User: What surface does this antibody Fv cover on its target, a bacterial SnoaL-like domain-containing protein?

Target: MSIAAELLQLHLRWLVDDNRQWQELIADDIVWDLPYAPSLGHPLRLEGREAVLGHVAWFIGAVKDFRFFDAVVTATADPHHAVARVRAEGLIPSTGRTYRQEYVVFLTARDGHISHLREYFDPVQAALALDAPIAGVPSRSIG

Starting Fv: VH: QITLKESGPTLVKPTQTLTLTCTFSGFSRSKNVPLDSWIRQPPGKALEWLALISLTNNKYNNPSLKSRLTVTKDTSKNQVVLTMTNMDPVDTATYYCARFNLSTEREYWGQGTLVTVSS VL: DIQMTQSPSSLSTSVGDRVTITCRASQGVLKEVAWYQQKPGKAPKLLIYEASKLQSGVASRFSGSGSGTDFTFTISSLQPEDVATYFCQQTYSDHFTFGQGTKLEIK

The two are predicted to dock like this:
């Protein structure tokens, strides 16, 4: 049985929709890497429970009616490692715009808990929804 | 107090269908992320895993028994039900239910119920 | 199916002795092995999971080691209450399998 694939399915199901239950899935020393987050001025690496919970709380506040859909979760030969491709959408109240995204998420499990997440997202989709600049790209819009 | 209890018939005739129910009591509503199982043990023999209900409610049946086993979960009644068709005297065993709770990292077993299959 | 071959099938030794039980998987299972204790007329009790991790509330005289195909379970100093049958189990595949058991007795 792939415990990582199970945890990844619950991660997608509960992250926003049952965050208190989601908090039971994570290790105290969890690391969440977001390699493209610096393009939006956000940290690449979140270390520890406090940082991860703060990030999720910010996201829940920033995006209304957020949902994952069309998830494809793939187990690997290592039952402690899995990967998912998943679509998402939500509303950004501050701009009135729809956020649409496709994520690739790698999960590592340790002792039955999520110990590492590596999440790839398109920073352009996030910047467009948030009306936010992308690091190193001139802030010019065509009106 | 946390308990698991197997219930159902203790005597079954060959070819009949066995239905066993496991009732879970005392688990926290918020700190309960369960992995549930059915296991059997013929008298004096090794343990045999029958079925697993995963954290996501997927069912994994023992492949040597695959078409004979059905497992269902009723969260409103705190119950897991095992159905096993076409019983044979070789299926005589003590049947256990078990839960691993990820939230507490604790494993719990029922006391077991002996099911005898004979004419 | 992944077969788990457990050795010895029975063992008789003295209080205070070190006990070693081995388990071999028919193919690699990484560290996905558990060890159980079962006393007569009782349900099994989980002692060790992921080859070497002690379950909460289990005495420190119990330990496990190994990876891949070869696994060892050890009782550092046998106590009278340790008389039981011990089982290894692989949890690597979608169908868990048990070893045939080791009956442990005191001389």
């Amino acid at each position: 049985m792939s415990i990582a694939a199970e945890l990844l399915q619950l991660h997608l199901r509960w992250l926003v929709d049952d965050n208190r239950q989601w908090q039971e899935l994570i290790a105290d020393d969890i690391v969440w890497d977001l390699p493209y987050a610096p393009s939006l001025g956000h940290p690449l690496r979140l270390e520890g429970r406090e940082a991860v919970l703060g990030h999720v709380a910010w996201f829940i506040g920033a995006v209304k009616d957020f949902r994952f859909f069309d998830a494809v979760v793939t187990a690997t030969a290592d039952p402690h490692h899995a990967v998912a491709r998943v679509r998402a959408e939500g509303l950004i109240p501050s701009t009135g715009r729809t956020y649409r995204q496709e994520y690739v998420v790698f999960l590592t499990a340790r002792d039955g808990h999520i110990s590492h997440l590596r999440e790839y997202f398109d920073p352009v989709q996030a910047a467009l929804a948030l009306d936010a600049p992308i690091a190193g790209v001139p802030s010019r819009s065509i009106g | 107090q946390i308990t698991l209890k197997e219930s159902g018939p203790t005597l079954v005739k060959p070819t009949q269908t066995l239905t066993l129910t496991c009732t879970f009591s005392g688990f926290s509503r918020s700190k309960n992320v369960p992995l549930d199982s059915w296991i059997r043990q013929p008298p004096g023999k090794a343990l045999e895993w029958l079925a697993l209900i995963s954290l996501t409610n997927n069912k994994y049946n023992n492949p040597s028994l695959k078409s004979r086993l059905t497992v269902t979960k009723d969260t409103s009644k705190n119950q897991v039900v095992l159905t096993m068709t076409n019983m044979d005297p070789v299926d005589t065993a003590t049947y256990y239910c078990a839960r691993f709770n990820l939230s507490t990292e604790r494993e719990y077993w029922g006391q077991g119920t002996l099911v005898t299959v004979s004419s | 199916d992944i077969q788990m071959t457990q050795s010895p099938s029975s063992l008789s030794t003295s209080v205070g002795d070190r006990v070693t039980i081995t388990c071999r998987a028919s193919q690699g299972v990484l560290k996905e092995v558990a060890w159980y204790q079962q006393k007569p007329g009782k349900a099994p009790k989980l002692l060790i999971y992921e080859a070497s991790k002690l379950q909460s509330g289990v005495a420190s005289r119990f330990s496990g080691s190994g990876s891949g195909t070869d696994f060892t379970f050890t009782i550092s100093s046998l106590q009278p209450e340790d008389v039981a049958t011990y089982f290894c189990q692989q949890t690597y595949s979608d169908h868990f399998t048990f070893g045939q058991g080791t009956k442990l007795e005191i001389k």

Model: It covers the N-terminus, the helices that follow and neighbouring loops, a surface of mixed hydrophobic and acidic character. All structures and binding outcomes here are computed predictions, not experimental measurements. Binder residues are marked HC (heavy chain) or LC (light chain), unmarked residues are the target's, and numbering runs sequentially along each chain. Each mutant is compared with the template, the best design so far.

User: What do HC L102D and LC D94F do together?

Model: Predicted binding is greatly reduced. In the template, HC L102 in CDR-H3 rests against G112 and H113, while LC D94 in CDR-L3 hydrogen-bonds to the M1 backbone. The mutant has no reliable placement. Burying a charge or losing that bond could be responsible, but the effects cannot be separated.

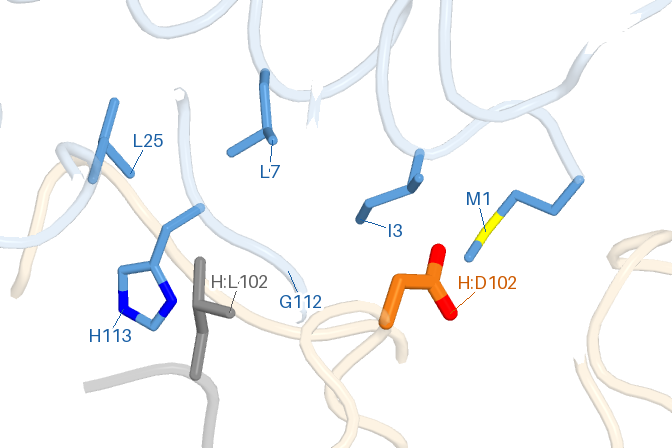
HC L102D is overlaid on the template's pose near G112 and H113, with the old side chain gray, the new one orange and target residues blue. Dashes in these pictures mark polar contacts in a single prediction; the description keeps to bonds found in a majority of the models.

User: What about LC E32H?

Model: It reduces predicted binding. This CDR-L1 glutamate lies against P79 and hydrogen-bonds to H80. The mutant's pose is uncertain, but histidine may be a poorer partner for H80 than a carboxylate is.

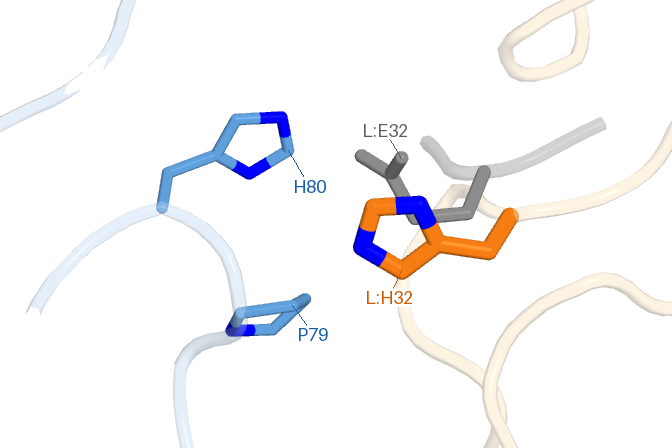
LC E32H is shown with P79 and H80.

User: And HC S103G with LC S93E?

Model: Predicted binding is essentially unchanged. HC 103 in CDR-H3 stays marginal, grazing E24 as serine and G112 and H113 as glycine. LC 93 loses its backbone hydrogen bond with M1, and LC L30 leaves P79. New contacts, from HC S30 to E24 and HC Y60 to M1, may compensate. Neither edit is kept.

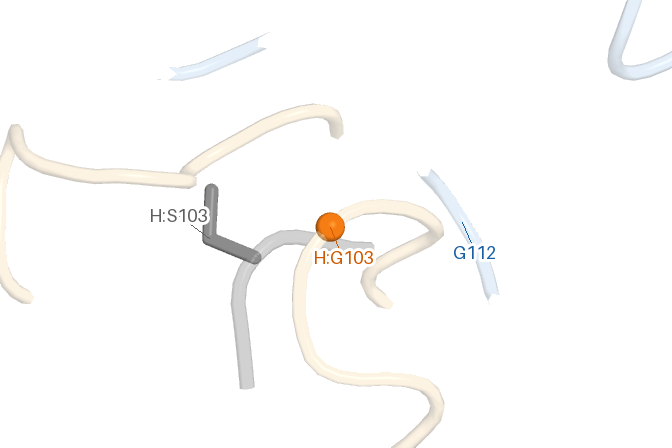
HC S103G appears beside G112, with the template overlaid on the new pose.

User: How does HC T56R with LC Y92F fare?

Model: Predicted binding is sharply reduced, and no dependable pose emerges. HC T56 in CDR-H2 hydrogen-bonds to E6 and fits against Q9 and L10, while LC Y92 bonds to the A77 backbone. Arginine may crowd the helix, and phenylalanine lacks tyrosine's hydroxyl, so either edit could contribute.

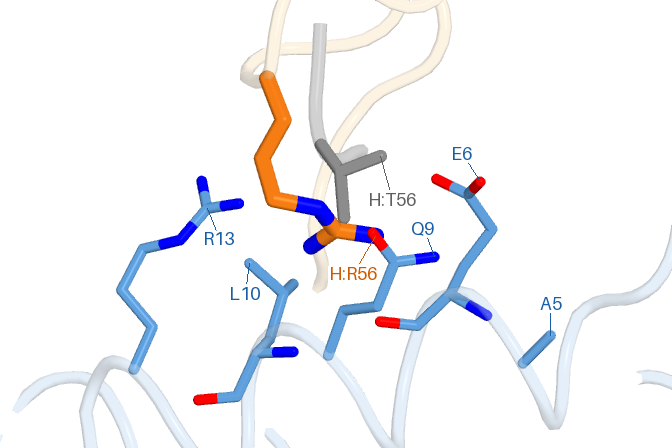
HC T56R is overlaid on the template's pose near E6, Q9 and L10.

User: What happens with HC L102I?

Model: Predicted binding is greatly improved, and this mutant becomes the template. Where leucine meets G112 and H113, isoleucine keeps G112 and reaches I3 and E6 on the first helix. Branching closer to the backbone seems to fit this spot better. Elsewhere, HC V33 gains contact with L10, HC T56 and HC K31 add hydrogen bonds to Q9 and E24 respectively, and LC E50 no longer sits near the like-charged D111.

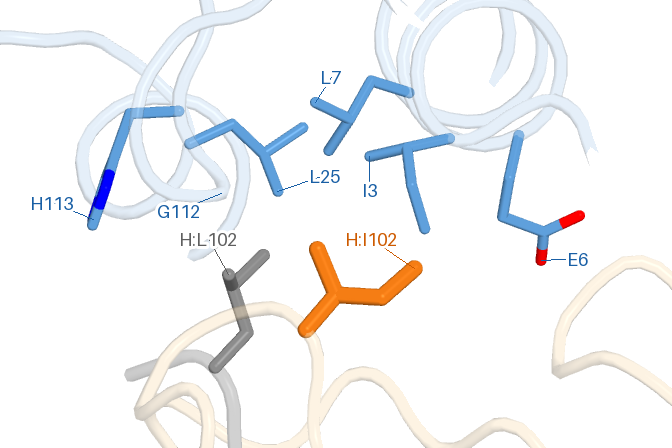
HC L102I is shown among I3, E6, G112 and H113.

User: What does HC L52W do?

Model: It strongly reduces predicted binding. This CDR-H2 leucine only brushes M1 in the template, but light contact need not mean spare room. Tryptophan may be too bulky, though the mutant cannot be placed well enough to tell.

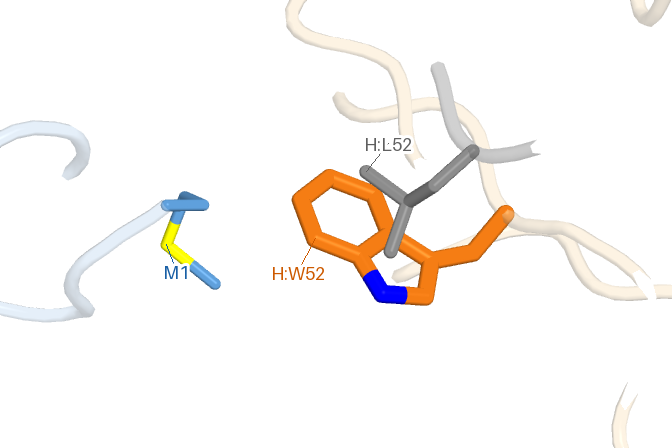
HC L52W is shown beside M1.

User: And LC E50N?

Model: Predicted binding is reduced. Both glutamate and asparagine at this CDR-L2 position make only glancing contact with H80, so the contacts do not explain the loss.

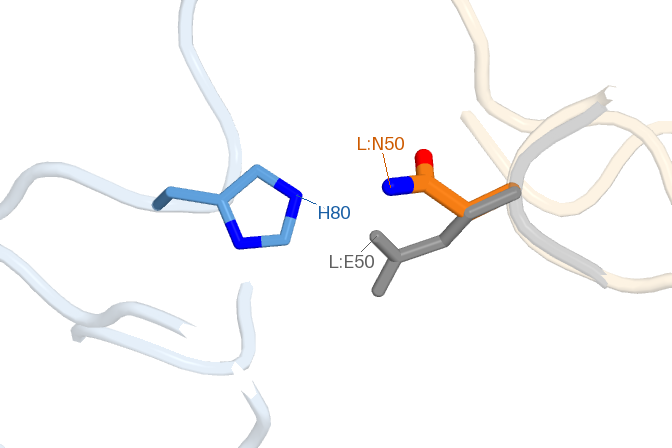
LC E50N is shown beside H80.

User: How about HC I102S?

Model: Predicted binding is greatly reduced, with no trustworthy pose. Small, polar serine probably cannot replace isoleucine's packing against I3, E6 and G112. Taken with the leucine comparison, this suggests that both hydrophobic bulk and shape matter here.

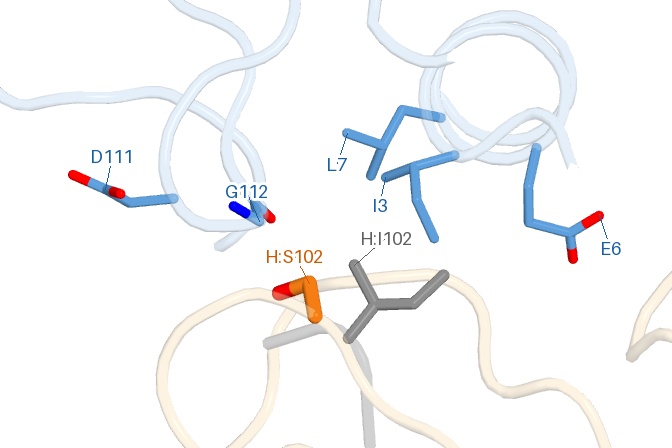
HC I102S is overlaid on the template's pose near I3, E6 and G112.

User: What follows from HC R29S?

Model: The edit reduces predicted binding. Either residue at this CDR-H1 position just skims Q21, and HC S54 even gains packing against E6, so direct contacts offer no explanation. Arginine might support the loop or complement the acidic surface from a distance.

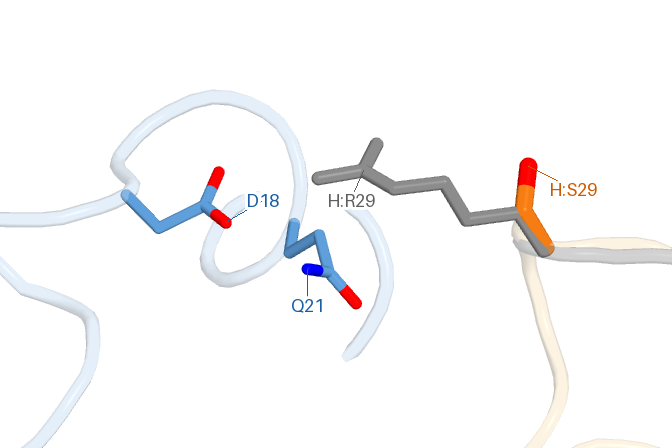
HC R29S is shown with D18 and Q21.

User: What about LC Y92W?

Model: Predicted binding is reduced by a large margin. Tryptophan keeps the hydrogen bonds to the M1 and A77 backbones but loses tyrosine's packing against A77 and P79. Its broad, rigid ring may be hard to accommodate beside this loop.

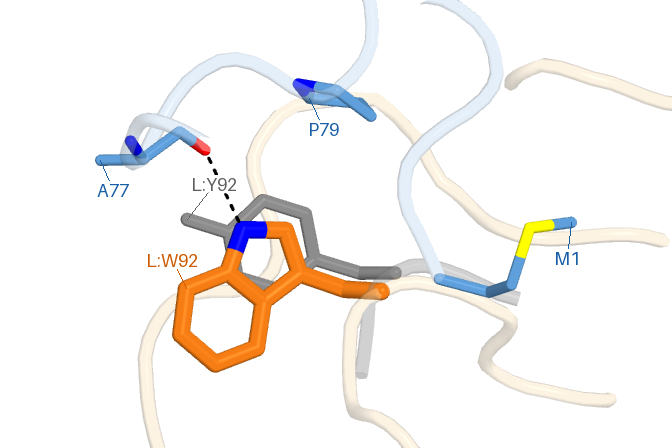
LC Y92W is shown with M1, A77 and P79.

User: And HC L55Q together with HC S103L?

Model: Predicted binding is improved, and both edits enter the template. At HC 103, serine hardly reaches G112 and H113, whereas leucine nestles against E24, L25 and H113. At HC 55 in CDR-H2, glutamine keeps the backbone hydrogen bond to E6 and the L10 contact but gives up W14. The added leucine packing is a plausible source of the gain, though neither edit is tested alone.

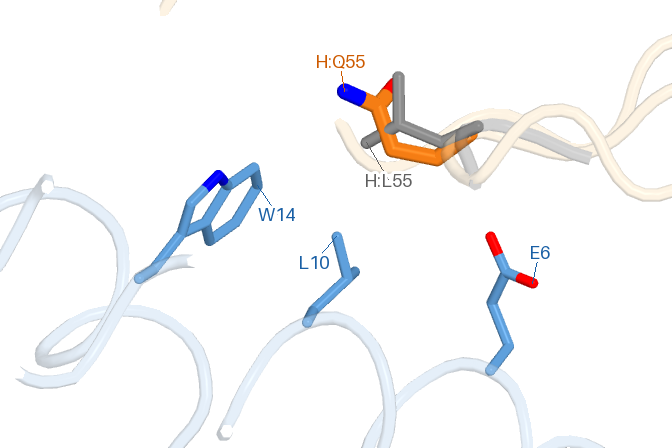
HC L55Q is shown with E6, L10 and W14.

User: What does HC S30R do?

Model: It leaves predicted binding about the same, and the template stands. The CDR-H1 serine scarcely meets E24, while arginine lies against it and forms a salt bridge. It also approaches the target's R20, where repulsion may cancel the benefit.

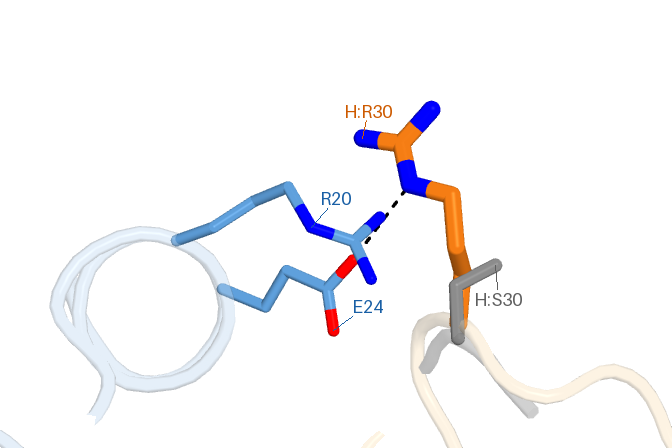
HC S30R is shown with the target's R20 and E24.

User: How does LC Y92R fare?

Model: Predicted binding is effectively unchanged, so tyrosine stays. Arginine holds the hydrogen bonds to M1 and A77 but loses the P79 packing, while LC E32 gains a bond to M1 and LC S93 loses one. The P79 contact thus looks dispensable, and tryptophan's problem is more likely its shape, since flexible arginine is tolerated.

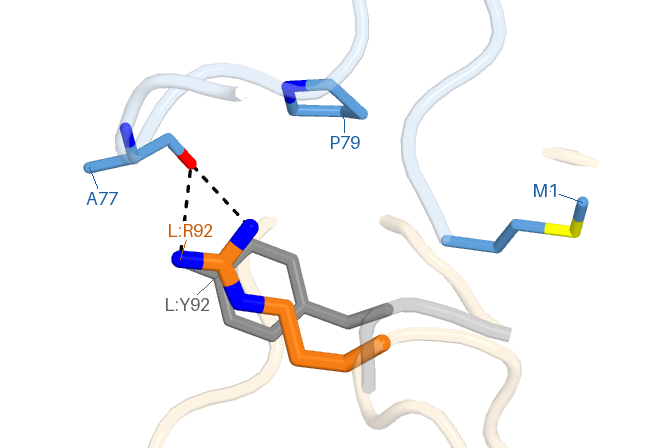
LC Y92R is shown with M1, A77 and P79.

User: And HC T56L?

Model: Predicted binding holds about level, and the edit is not kept. Leucine still lies along Q9, L10 and R13 but loses threonine's hydrogen bonds to E6 and Q9. HC Q55 and HC I102 also lose contacts with E6. In possible compensation, HC Y60 trades its M1 packing for a hydrogen bond to E6, and HC Q55 reaches W14.

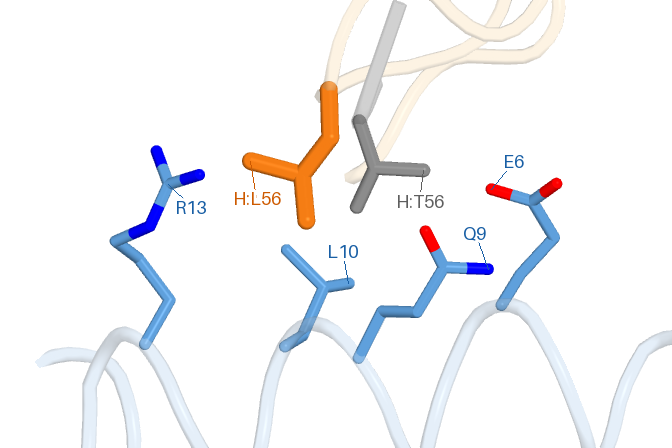
HC T56L is shown with E6, Q9, L10 and R13.

User: What about HC L52I?

Model: Predicted binding is about unchanged. Isoleucine makes fuller contact with M1 than leucine does, without an evident benefit, so leucine remains. Tolerance of an equal-sized residue fits the idea that space limits this position.

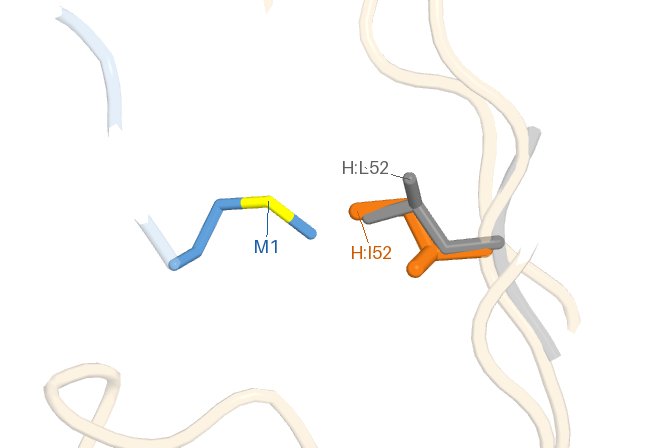
HC L52I is shown beside M1.

User: What happens with HC L103W?

Model: Predicted binding is reduced. Tryptophan retains leucine's contacts with E24, L25 and H113 and adds W14, but HC K31 loses its backbone hydrogen bond to E24. The larger ring may disturb the neighbouring loop's fit more than the extra contact repays.

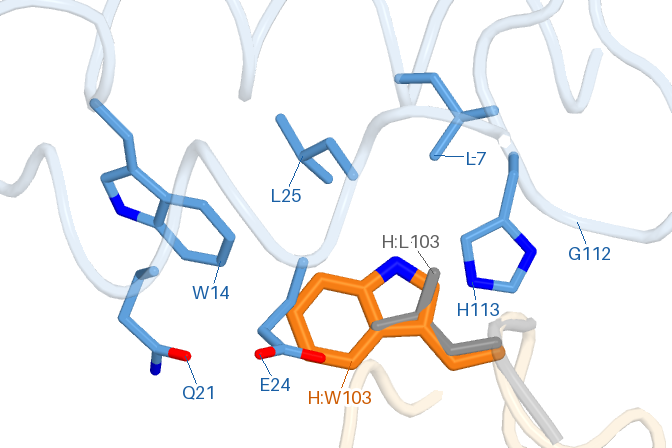
HC L103W is shown among W14, E24, L25 and H113.

User: Which design ranks highest overall?

Model: It is the one carrying HC L55Q, HC L102I and HC S103L. Its predicted binding is greatly improved over the start, and its interface is modelled with confidence.

Its sequence: VH: QITLKESGPTLVKPTQTLTLTCTFSGFSRSKNVPLDSWIRQPPGKALEWLALISQTNNKYNNPSLKSRLTVTKDTSKNQVVLTMTNMDPVDTATYYCARFNILTEREYWGQGTLVTVSS VL: DIQMTQSPSSLSTSVGDRVTITCRASQGVLKEVAWYQQKPGKAPKLLIYEASKLQSGVASRFSGSGSGTDFTFTISSLQPEDVATYFCQQTYSDHFTFGQGTKLEIK

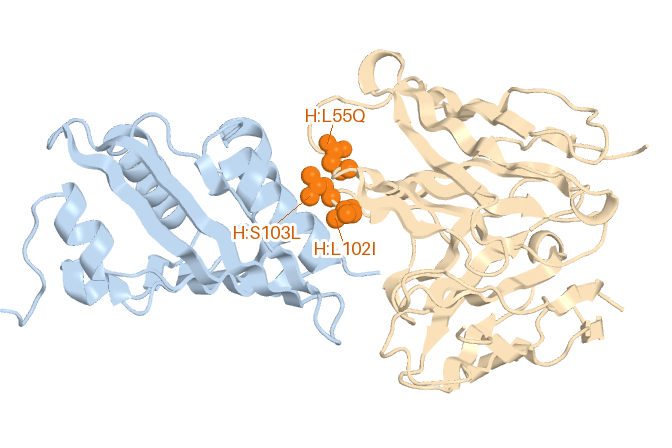
The whole complex shows the target in pale blue and the binder in pale orange, with the side chains that differ from the start as orange spheres.

User: What does this target want from a binder?

Model: The predictions favor medium-sized aliphatic side chains in CDR-H3, between the target's helices and the G112 and H113 region. Isoleucine at HC 102 is the clearest preference, and leucine suits HC 103 better than tryptophan does. Along the first helix, HC S54, HC Q55, HC T56 and HC N58 supply hydrogen bonds to E6 or Q9, although leucine is tolerated at HC 56. Hydrophobic HC V33 covers L10 and W14.

The favored design holds M1 through the backbone of LC 91 to 93, surrounding it with HC L35, HC Y60 and LC F96. LC 92 accepts tyrosine or arginine, each donating a hydrogen bond to the A77 backbone, and LC K53 pairs with D111. The predictions also favor retaining LC E32, LC E50 and HC R29, though the latter two make little direct contact.

They disfavor a small polar residue at HC 102 and tryptophan at HC 52, HC 103 or LC 92. Extra contact alone is not enough, particularly when it adds bulk or brings a like charge close.